# Substitutions in an antibody Fv against a ParE-like toxin

The target was a bacterial protein containing a ParE-like toxin domain of a type II toxin-antitoxin system.

Target sequence: MKIYQSSLFEKKVKKMTKAEKEALDREVKNIAENPNIGEEKKGDLKGVFVHKFKLKTNLYLLAYRRADKDLELVMIGSHENYYRDLKSYLKSK

Starting Fv, with heavy (HC) and light (LC) chains each numbered sequentially: VH: QVQLVQSGAEVKKPGSSVKVSCKASGYSFNYYSISWVRQAPGQGLEYLGIILIYFDALNYNEKFKGRVTITADKSTSTAYMELSSLRSEDTAVYYCAREPTADDEDFGAMAVWGQGTMVTVSS VL: DVVMTQSPLSLPVTLGQPASISCRSSQSLLDDDGDTLLYWFQQRPGQSPRRLIYEASNRDSGVPDRFSGSGSGTDFTLKISRVEAEDVGVYYCMQDLLRPRTFGQGTKLEIK

Backbone model:
């Protein structure tokens, strides 16, 4: 299984501390072991899965897609407009 | 101090593959990204792709998708770039460069570069 | 892809005089955090590129203060207040807002 990242995911992770990256790594590994752990979305987000997890006091959402045998990390975020921003990003591709 | 040391020059025939190494030292390799850029003789710079080492997460320039493979070996702190189905226009110097992390170094892109690896593709 | 256009491509300069290099992007380089993702690199003859300026206007440590970057949106400038012999080389702008990362064509600075 190869793991790919979008530019949006890369930019968000680039601004994370080392400790935050370590916590995110545990969740990425969980997805790699079981890609169905996230909730599969419908409509405009068809084919996108979202995995929720807590980091300290915040709820984070990690959007990903499966492409054949591979995994694409699309977006990580923790704010209420997450799905609107995710839809907007995917339409601009 | 932070260093990226690349493998030596290579001469290859068309249709073969080349794998360039980039050994990192002086920092915690796993937390950073390594990007790859090339420069044909007398020409400008061209982006190939990036790997976020911690997750092995990849982004390739679509121009090279299917021919370029970027990997990392965390145990040896070494990144690799492999280019397959080589053509004469792939003759270039290949560079690796490191991305900083947010909380303990300069921010931005491509602050530290390897010395470059000349790859010559000729019959 | 974001197109980066540099001018001039060749820049002969008298030693001690100022130099100015322009870079224009096909779209704004401002990100959602308010950072402008434009970079300047210097490549001396026979050497690897060296980052001079990050995020449009921030000079890297160890870069002489005669180098400065400015601009916003789509128009950017690298200035050298007084050119020295060691400044000979090729200068590249790069954008990091979108993938693939793209570079300008390069500006070759020479002493006349």
């Amino acid at each position: 299984m190869k793991i790919y990242q979008s530019s949006l995911f890369e930019k968000k992770v680039k601004k994370m501390t080392k400790a935050e990256k370590e916590a995110l790594d545990r969740e990425v590994k969980n997805i790699a072991e079981n890609p169905n752990i996230g909730e599969e979305k419908k409509g405009d987000l068809k084919g996108v899965f979202v995995h929720k997890f807590k980091l300290k006091t915040n709820l984070y959402l990690l959007a990903y897609r499966r492409a054949d045998k591979d995994l694409e990390l699309v977006m990580i975020g923790s704010h209420e407009n997450y799905y609107r921003d995710l839809k907007s990003y995917l339409k601009s591709k | 101090q932070v260093q990226l040391v690349q493998s030596g020059a290579e001469v290859k025939k068309p249709g073969s593959s080349v794998k360039v190494s980039c050994k990192a030292s002086g920092y915690s390799f796993n937390y950073y990204s390594i990007s790859w850029v090339r420069q044909a003789p007398g020409q400008g710079l061209e982006y190939l792709g990036i790997i976020l080492i911690y997750f092995d997460a990849l982004n390739y320039n679509e121009k090279f998708k299917g021919r370029v493979t970027i990997t990392a070996d965390k145990s040896t702190s070494t990144a690799y770039m492999e280019l397959s189905s080589l053509r004469s226009e792939d003759t270039a110097v290949y560079y690796c460069a490191r991305e900083p992390t947010a909380d303990d170094e300069d921010f931005g892109a491509m602050a530290v570069w390897g010395q470059g690896t000349m790859v010559t593709v000729s019959s | 892809d974001v197109v980066m256009t540099q001018s001039p491509l060749s820049l002969p300069v008298t030693l001690g005089q100022p130099a100015s290099i322009s870079c224009r992007s096909s779209q704004s380089l401002l990100d959602d955090d308010g950072d402008t993702l434009l970079y300047w690199f210097q490549q001396r003859p026979g050497q690897s590129p060296r980052r001079l300026i990050y995020e449009a206007s921030n000079r890297d440590s160890g870069v002489p203060d005669r180098f400065s970057g400015s601009g916003s949106g789509t128009d950017f400038t690298l200035k050298i207040s007084r050119v020295e012999a060691e400044d000979v080389g090729v200068y590249y702008c790069m954008q990091d807002l979108l993938r693939p990362r793209t570079f300008g064509q390069g500006t070759k600075l020479e002493i006349k």

All structures and binding outcomes described here were computed, and none was measured.

1. The first design carried LC L97→Y in CDR-L3, where the leucine only grazed target K11. Predicted affinity was essentially unchanged, and the starting Fv remained the current lead. The tyrosine found no lasting partner, and LC D32 lost its salt bridge to target K12. This position probably lay too near the edge of the interface for a larger side chain to help.

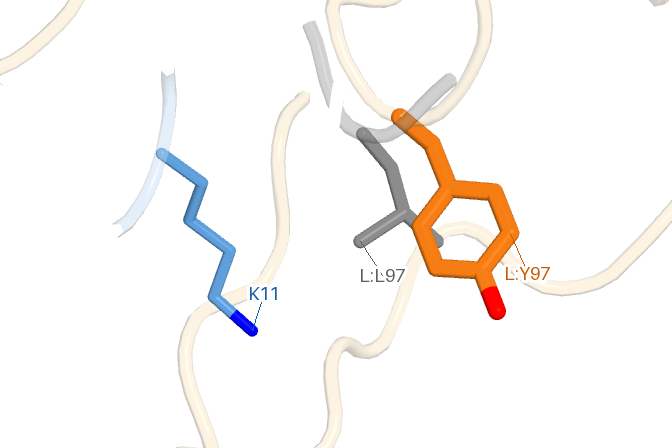
LC L97→Y beside target K11, with the old side chain in gray, the new one in orange and the target residue in blue. Each close-up shows one of several predicted models, with close polar atoms joined by dashes; only those that persist from model to model count as bonds in the text.

2. HC E99→H replaced a CDR-H3 glutamate that formed a salt bridge with target K14. The modelled interaction got stronger, and this design became the current lead. The histidine had no stable contact with the target, but HC L52 now packed against target Q5 and F9, and HC F55 against target V13. LC D31 and D32 lost their salt bridges, and HC A57 its backbone hydrogen bond to target Q5. The benefit may have been indirect, through a shift in how CDR-H2 sat on the target.

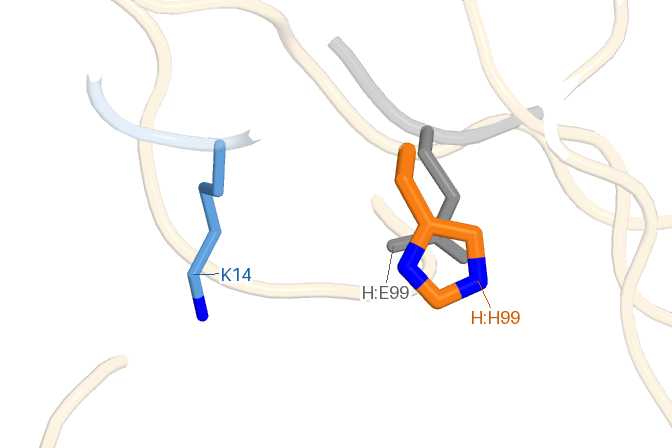
HC E99→H shown with target K14.

3. In CDR-H2, HC L52→M changed a leucine that rested against target Q5, F9, E10 and V13. The calculation had no clear preference, so leucine stayed. Methionine leaned on target K21 instead, and the backbone of HC A57 regained its hydrogen bond to target Q5. The flexible side chain seems to have traded one set of contacts for another of similar worth.

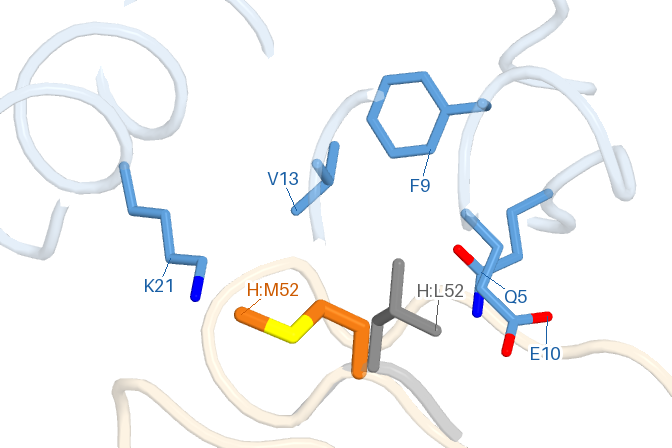
HC L52→M among target Q5, F9, E10, V13 and K21.

4. HC Y31→F removed the hydroxyl from a CDR-H1 tyrosine that lay against target K18 and E22, hydrogen-bonded to E22 and used its backbone to bond to K21. Predicted affinity held steady, and the substitution was not kept. Phenylalanine preserved the packing and the backbone bond, suggesting that the hydroxyl's bond to target E22 added little.

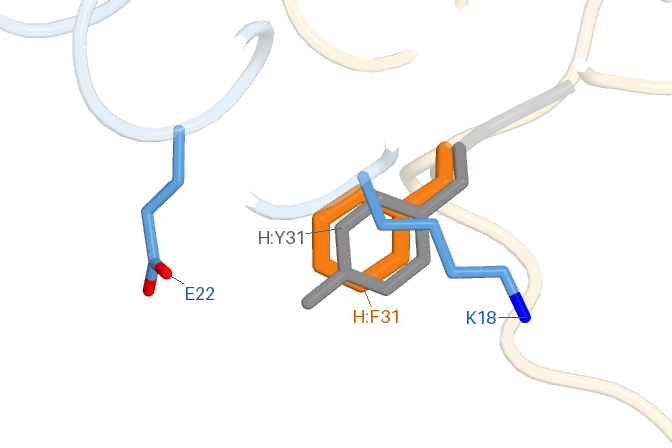
HC Y31→F next to target K18 and E22.

5. HC A57→W put tryptophan in place of a CDR-H2 alanine that touched target Q5. The design was strongly disfavored by the calculation. No reliable binding pose emerged, so its contacts could not be read. Because neighboring HC L58 paired backbone to backbone with target I3 and Q5 in the starting complex, there was probably little room here for an indole ring.

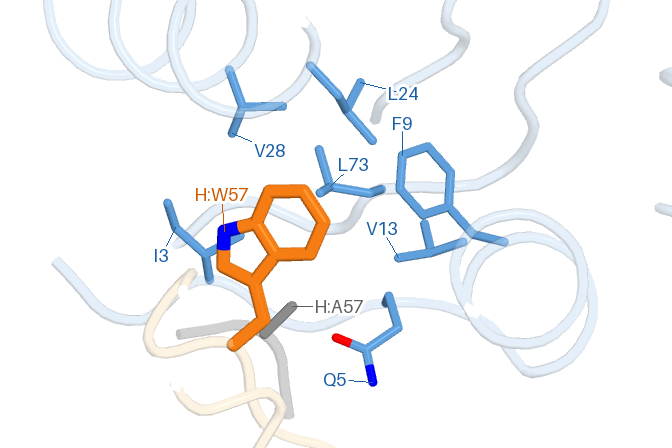
HC A57→W with target I3, Q5, F9, V13, L24, V28 and L73.

6. HC D106→G stripped the side chain from a CDR-H3 aspartate that had no persistent contact with the target. The design performed on a par with the current lead in silico and was set aside. Glycine made no contact either, although the backbone of HC G108 gained a hydrogen bond to target K14 and HC Y32 parted from target K18. The charge at this position appeared dispensable.

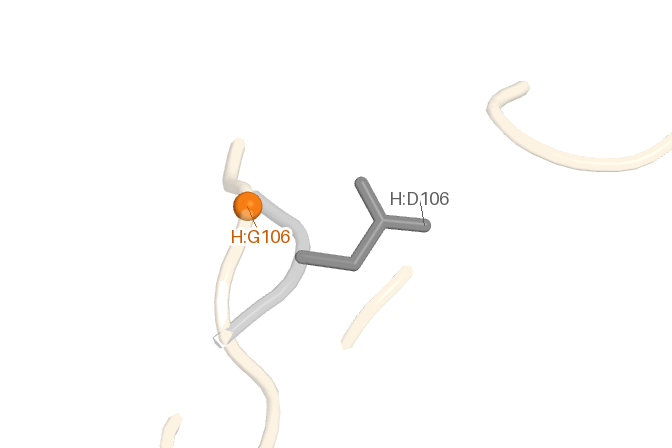
HC D106→G, with no target residue near enough to be drawn.

7. HC A102→F altered a CDR-H3 alanine that shared a backbone-to-backbone hydrogen bond with target K14 and nestled against K15 and M16. Predicted affinity fell sharply. The variant could not be placed on the target with confidence. With the two main chains so close together, a rigid aromatic ring was probably hard to accommodate.

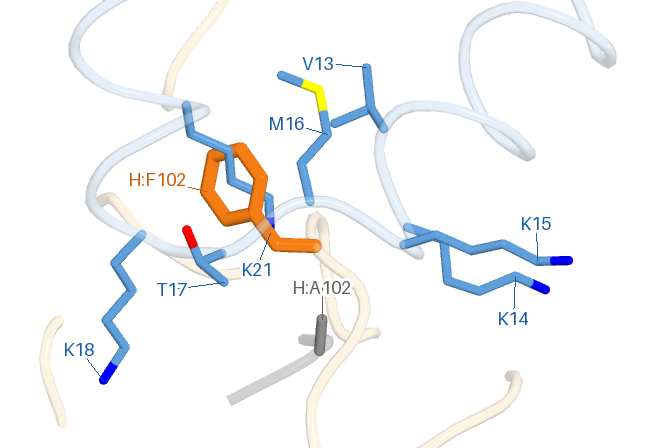
HC A102→F laid onto the current lead's pose, with target V13 through K18 and K21.

8. In CDR-L1, LC D33→Q neutralized an aspartate that formed salt bridges with target K11 and K15. This substitution was expected to reduce affinity. Glutamine still touched K15, but the salt bridges were gone. A neutral amide was likely a poor substitute for a carboxylate between these positively charged side chains of the target helix.

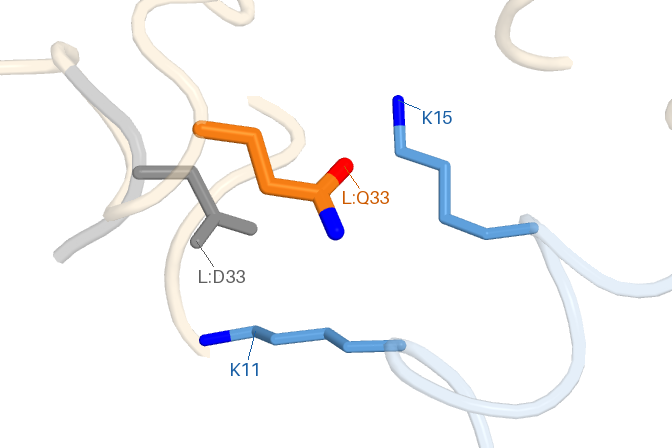
LC D33→Q alongside target K11 and K15.

9. HC A102→E introduced an acid at the alanine that bonded to the backbone of target K14 and touched K15 and M16. The modelled interaction was about as strong as before, and alanine was retained. Glutamate only brushed K14 and K15, while HC Y31 and Y32 lost contacts with the target. Attraction to the nearby lysines may have offset those losses, although no salt bridge appeared.

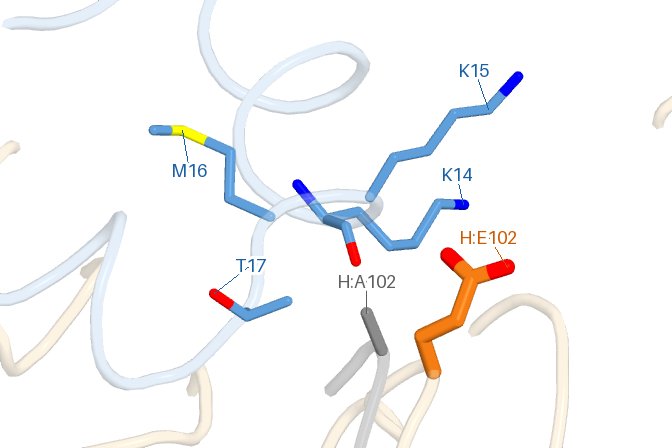
HC A102→E near target K14, K15, M16 and T17.

10. HC A102→Y placed tyrosine at the same alanine, beside target K14, K15 and M16. It underperformed the current lead in silico. The tyrosine packed against K15 but lacked the backbone bond to K14 and the contact with M16, and HC L52 and F55 also lost some packing. Since glutamate had given up that backbone bond without penalty, the bulk of the ring was the likelier problem.

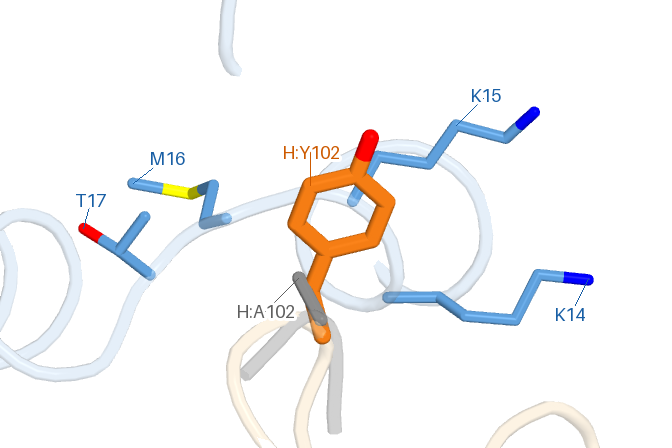
HC A102→Y with target K14, K15, M16 and T17.

11. HC A57→H exchanged the CDR-H2 alanine resting on target Q5 for histidine. The modelled interaction got much weaker, and no trustworthy pose was found. Histidine is smaller and more polar than tryptophan, yet both fared badly, which pointed to a shortage of space beside the target strand.

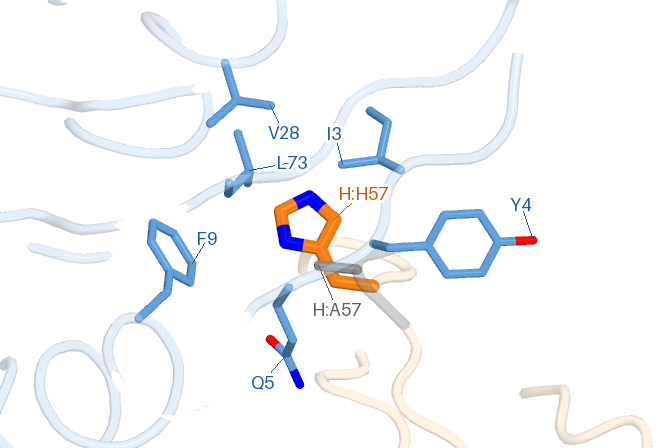
HC A57→H with target I3, Y4, Q5, F9, V28 and L73.

12. HC D103→Q changed a CDR-H3 aspartate that lay against target T17 and K18 and hydrogen-bonded to the K18 backbone. Predicted affinity fell. Glutamine made only glancing contact with target M16, T17 and K21, and HC Y31, Y32 and L52 each lost packing. The longer side chain may have fitted poorly at the start of this target helix and unsettled the neighboring loops.

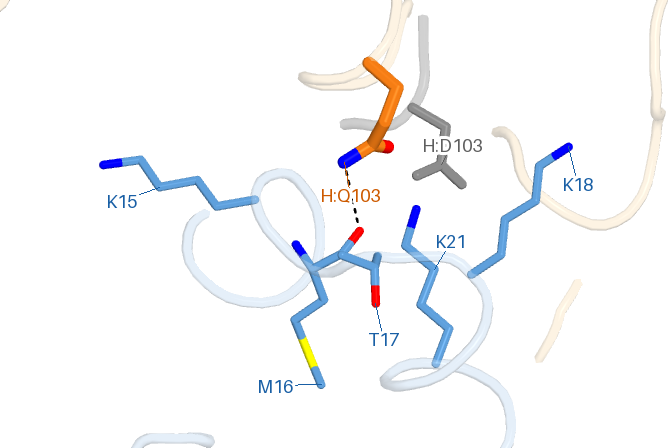
HC D103→Q among target K15, M16, T17, K18 and K21.

13. In CDR-H2, HC F55→L replaced a phenylalanine that contacted target V13, K21, L24, D25 and V28. Predicted affinity rose sharply, and the design became the current lead, with HC H99 carried along. Leucine packed against target F9, L24 and D25, while neighboring HC Y54 moved from target E22 and D25 toward V13. A smaller, branched side chain probably fitted this largely hydrophobic patch between the target helices better than a flat ring did.

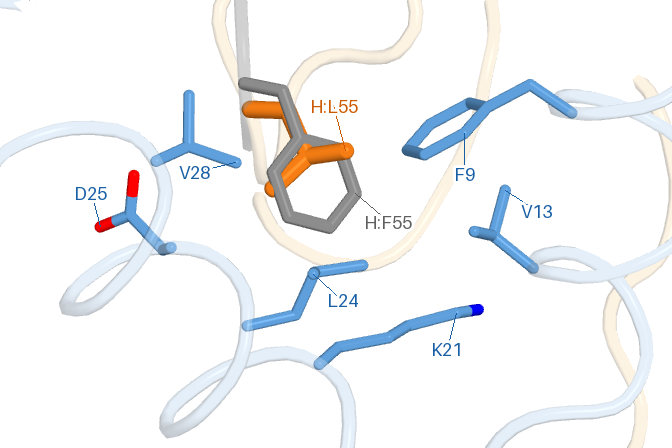
HC F55→L with target F9, V13, K21, L24, D25 and V28.

14. HC T101→Y enlarged a CDR-H3 threonine that hydrogen-bonded to target K21. The design underperformed the current lead by a wide margin in silico. Tyrosine lay along target K18 and K21 without making that hydrogen bond. The new packing apparently could not make up for the loss of a short, well-placed polar group, and the ring may also have crowded the loop.

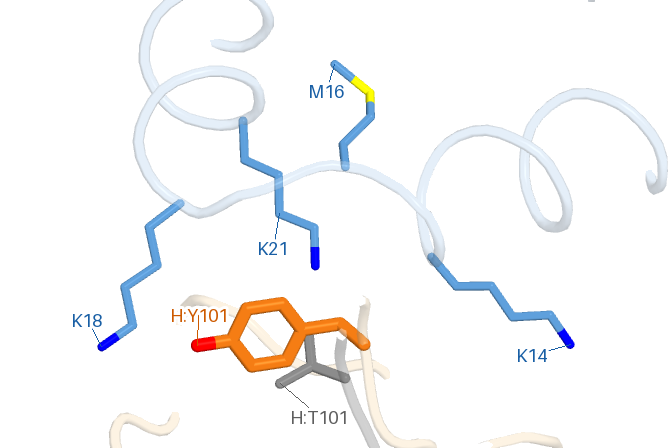
HC T101→Y beside target K14, M16, K18 and K21.

15. LC D32→I made a CDR-L1 position hydrophobic where, in the current lead, aspartate formed a salt bridge with target K11. Predicted affinity barely moved, so aspartate stayed. Isoleucine reached target L8 and D85, while target K11 gained a salt bridge with LC D35 and packing from LC L37. The neighboring acid seems to have covered for the missing one.

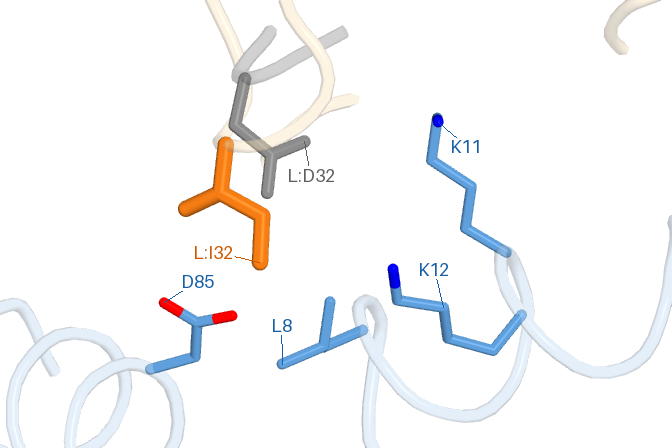
LC D32→I with target L8, K11, K12 and D85.

16. HC A102→S added a hydroxyl to the alanine that still bonded to the backbone of target K14 and touched K15. The calculation neither favored nor disfavored it, and the current lead stood. Serine kept both interactions and added a hydrogen bond to the backbone of target M16. That bond may only have repaid the cost of taking the hydroxyl out of water.

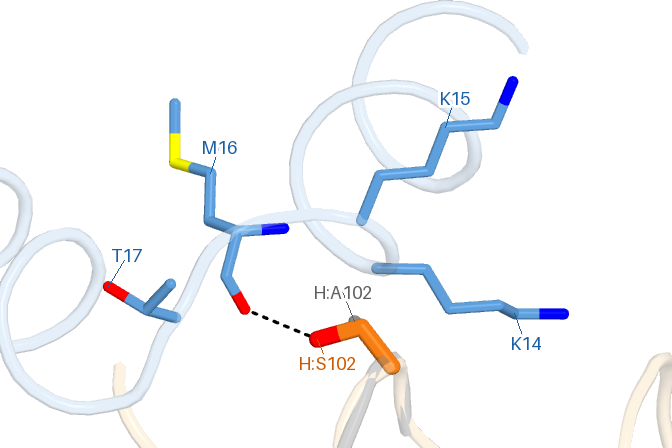
HC A102→S next to target K14, K15, M16 and T17.

17. HC D103→G removed a CDR-H3 side chain that by now only skimmed target K18. The modelled interaction was little changed, and glycine was not adopted. It had no lasting contact of its own, but HC T101 gained a hydrogen bond to the backbone of target K14. Having no side chain here was perhaps easier than fitting glutamine, though the two substitutions were made in different leads.

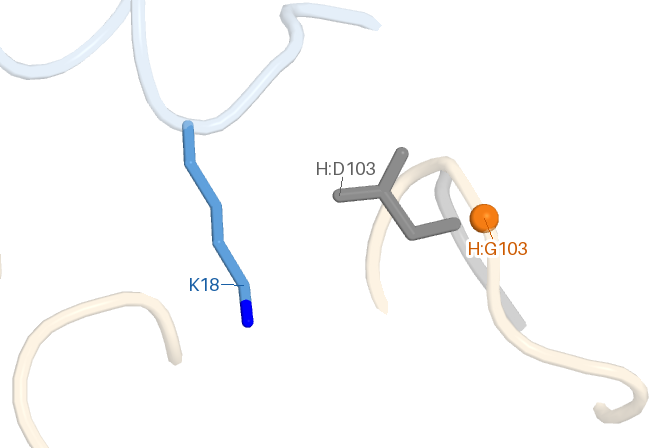
HC D103→G shown with target K18.

18. HC Y54→I swapped out a CDR-H2 tyrosine that rested on target V13 and K21. The substitution was expected to enhance affinity, and the design became the current lead. Isoleucine packed along target K21, E22 and D25. HC L52 shifted from target Q5, F9 and E10 to V13, and hydrogen bonds returned between HC A57 and target Q5 and between HC D103 and target K18. The compact side chain probably sat more easily against the helix and let nearby residues settle.

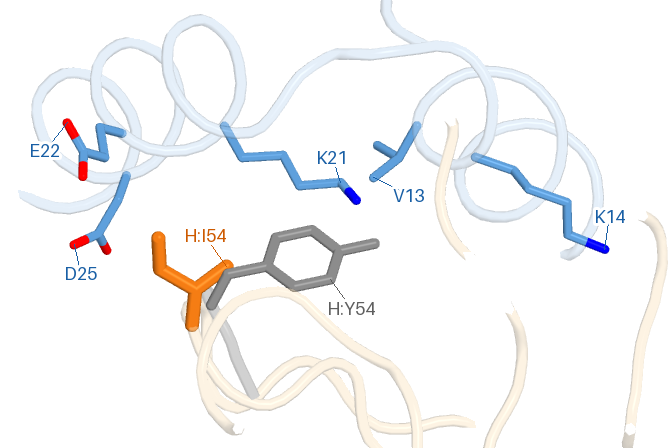
HC Y54→I among target V13, K14, K21, E22 and D25.

The best design overall combined HC E99→H + F55→L + Y54→I. It far outperformed the starting Fv in silico, and its interface was predicted with confidence.

Final sequence: VH: QVQLVQSGAEVKKPGSSVKVSCKASGYSFNYYSISWVRQAPGQGLEYLGIILIILDALNYNEKFKGRVTITADKSTSTAYMELSSLRSEDTAVYYCARHPTADDEDFGAMAVWGQGTMVTVSS VL: DVVMTQSPLSLPVTLGQPASISCRSSQSLLDDDGDTLLYWFQQRPGQSPRRLIYEASNRDSGVPDRFSGSGSGTDFTLKISRVEAEDVGVYYCMQDLLRPRTFGQGTKLEIK

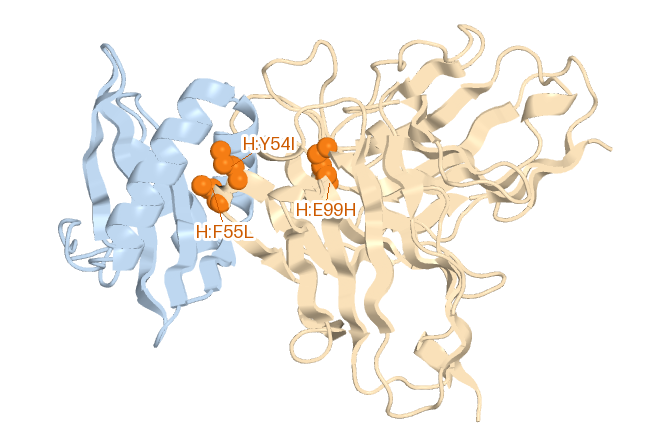
The whole final complex, with the target in pale blue, the binder in pale orange and the side chains that differ from the start as orange spheres.

Against this target, the predictions favored medium-sized, branched hydrophobic residues over aromatic ones at HC 54 and 55. Isoleucine at 54 lay along target K21, E22 and D25, and leucine at 55 met target F9, L24, D25 and V28. Beside them, a small alanine at HC 57 accompanied backbone pairing between HC L58 and the target strand at I3 and Q5. An aromatic ring at HC 31, with or without a hydroxyl, covered target K18 and E22.

In CDR-H3, the calculation preferred histidine to glutamate at HC 99, despite the lost salt bridge, and a short hydrogen-bonding threonine to tyrosine at HC 101. It accepted alanine, serine or glutamate at HC 102, and aspartate or glycine at HC 103. On the light chain, it favored an acid at LC 33 facing target K11 and K15, whereas the acid at LC 32 was replaceable. LC R99 and R101 paired with target E10 in the final model but were never varied.

The substitutions to avoid, according to the predictions, were rings at HC 57, 101 and 102, where the binder ran close to the target, and glutamine in place of aspartate at HC 103 or LC 33.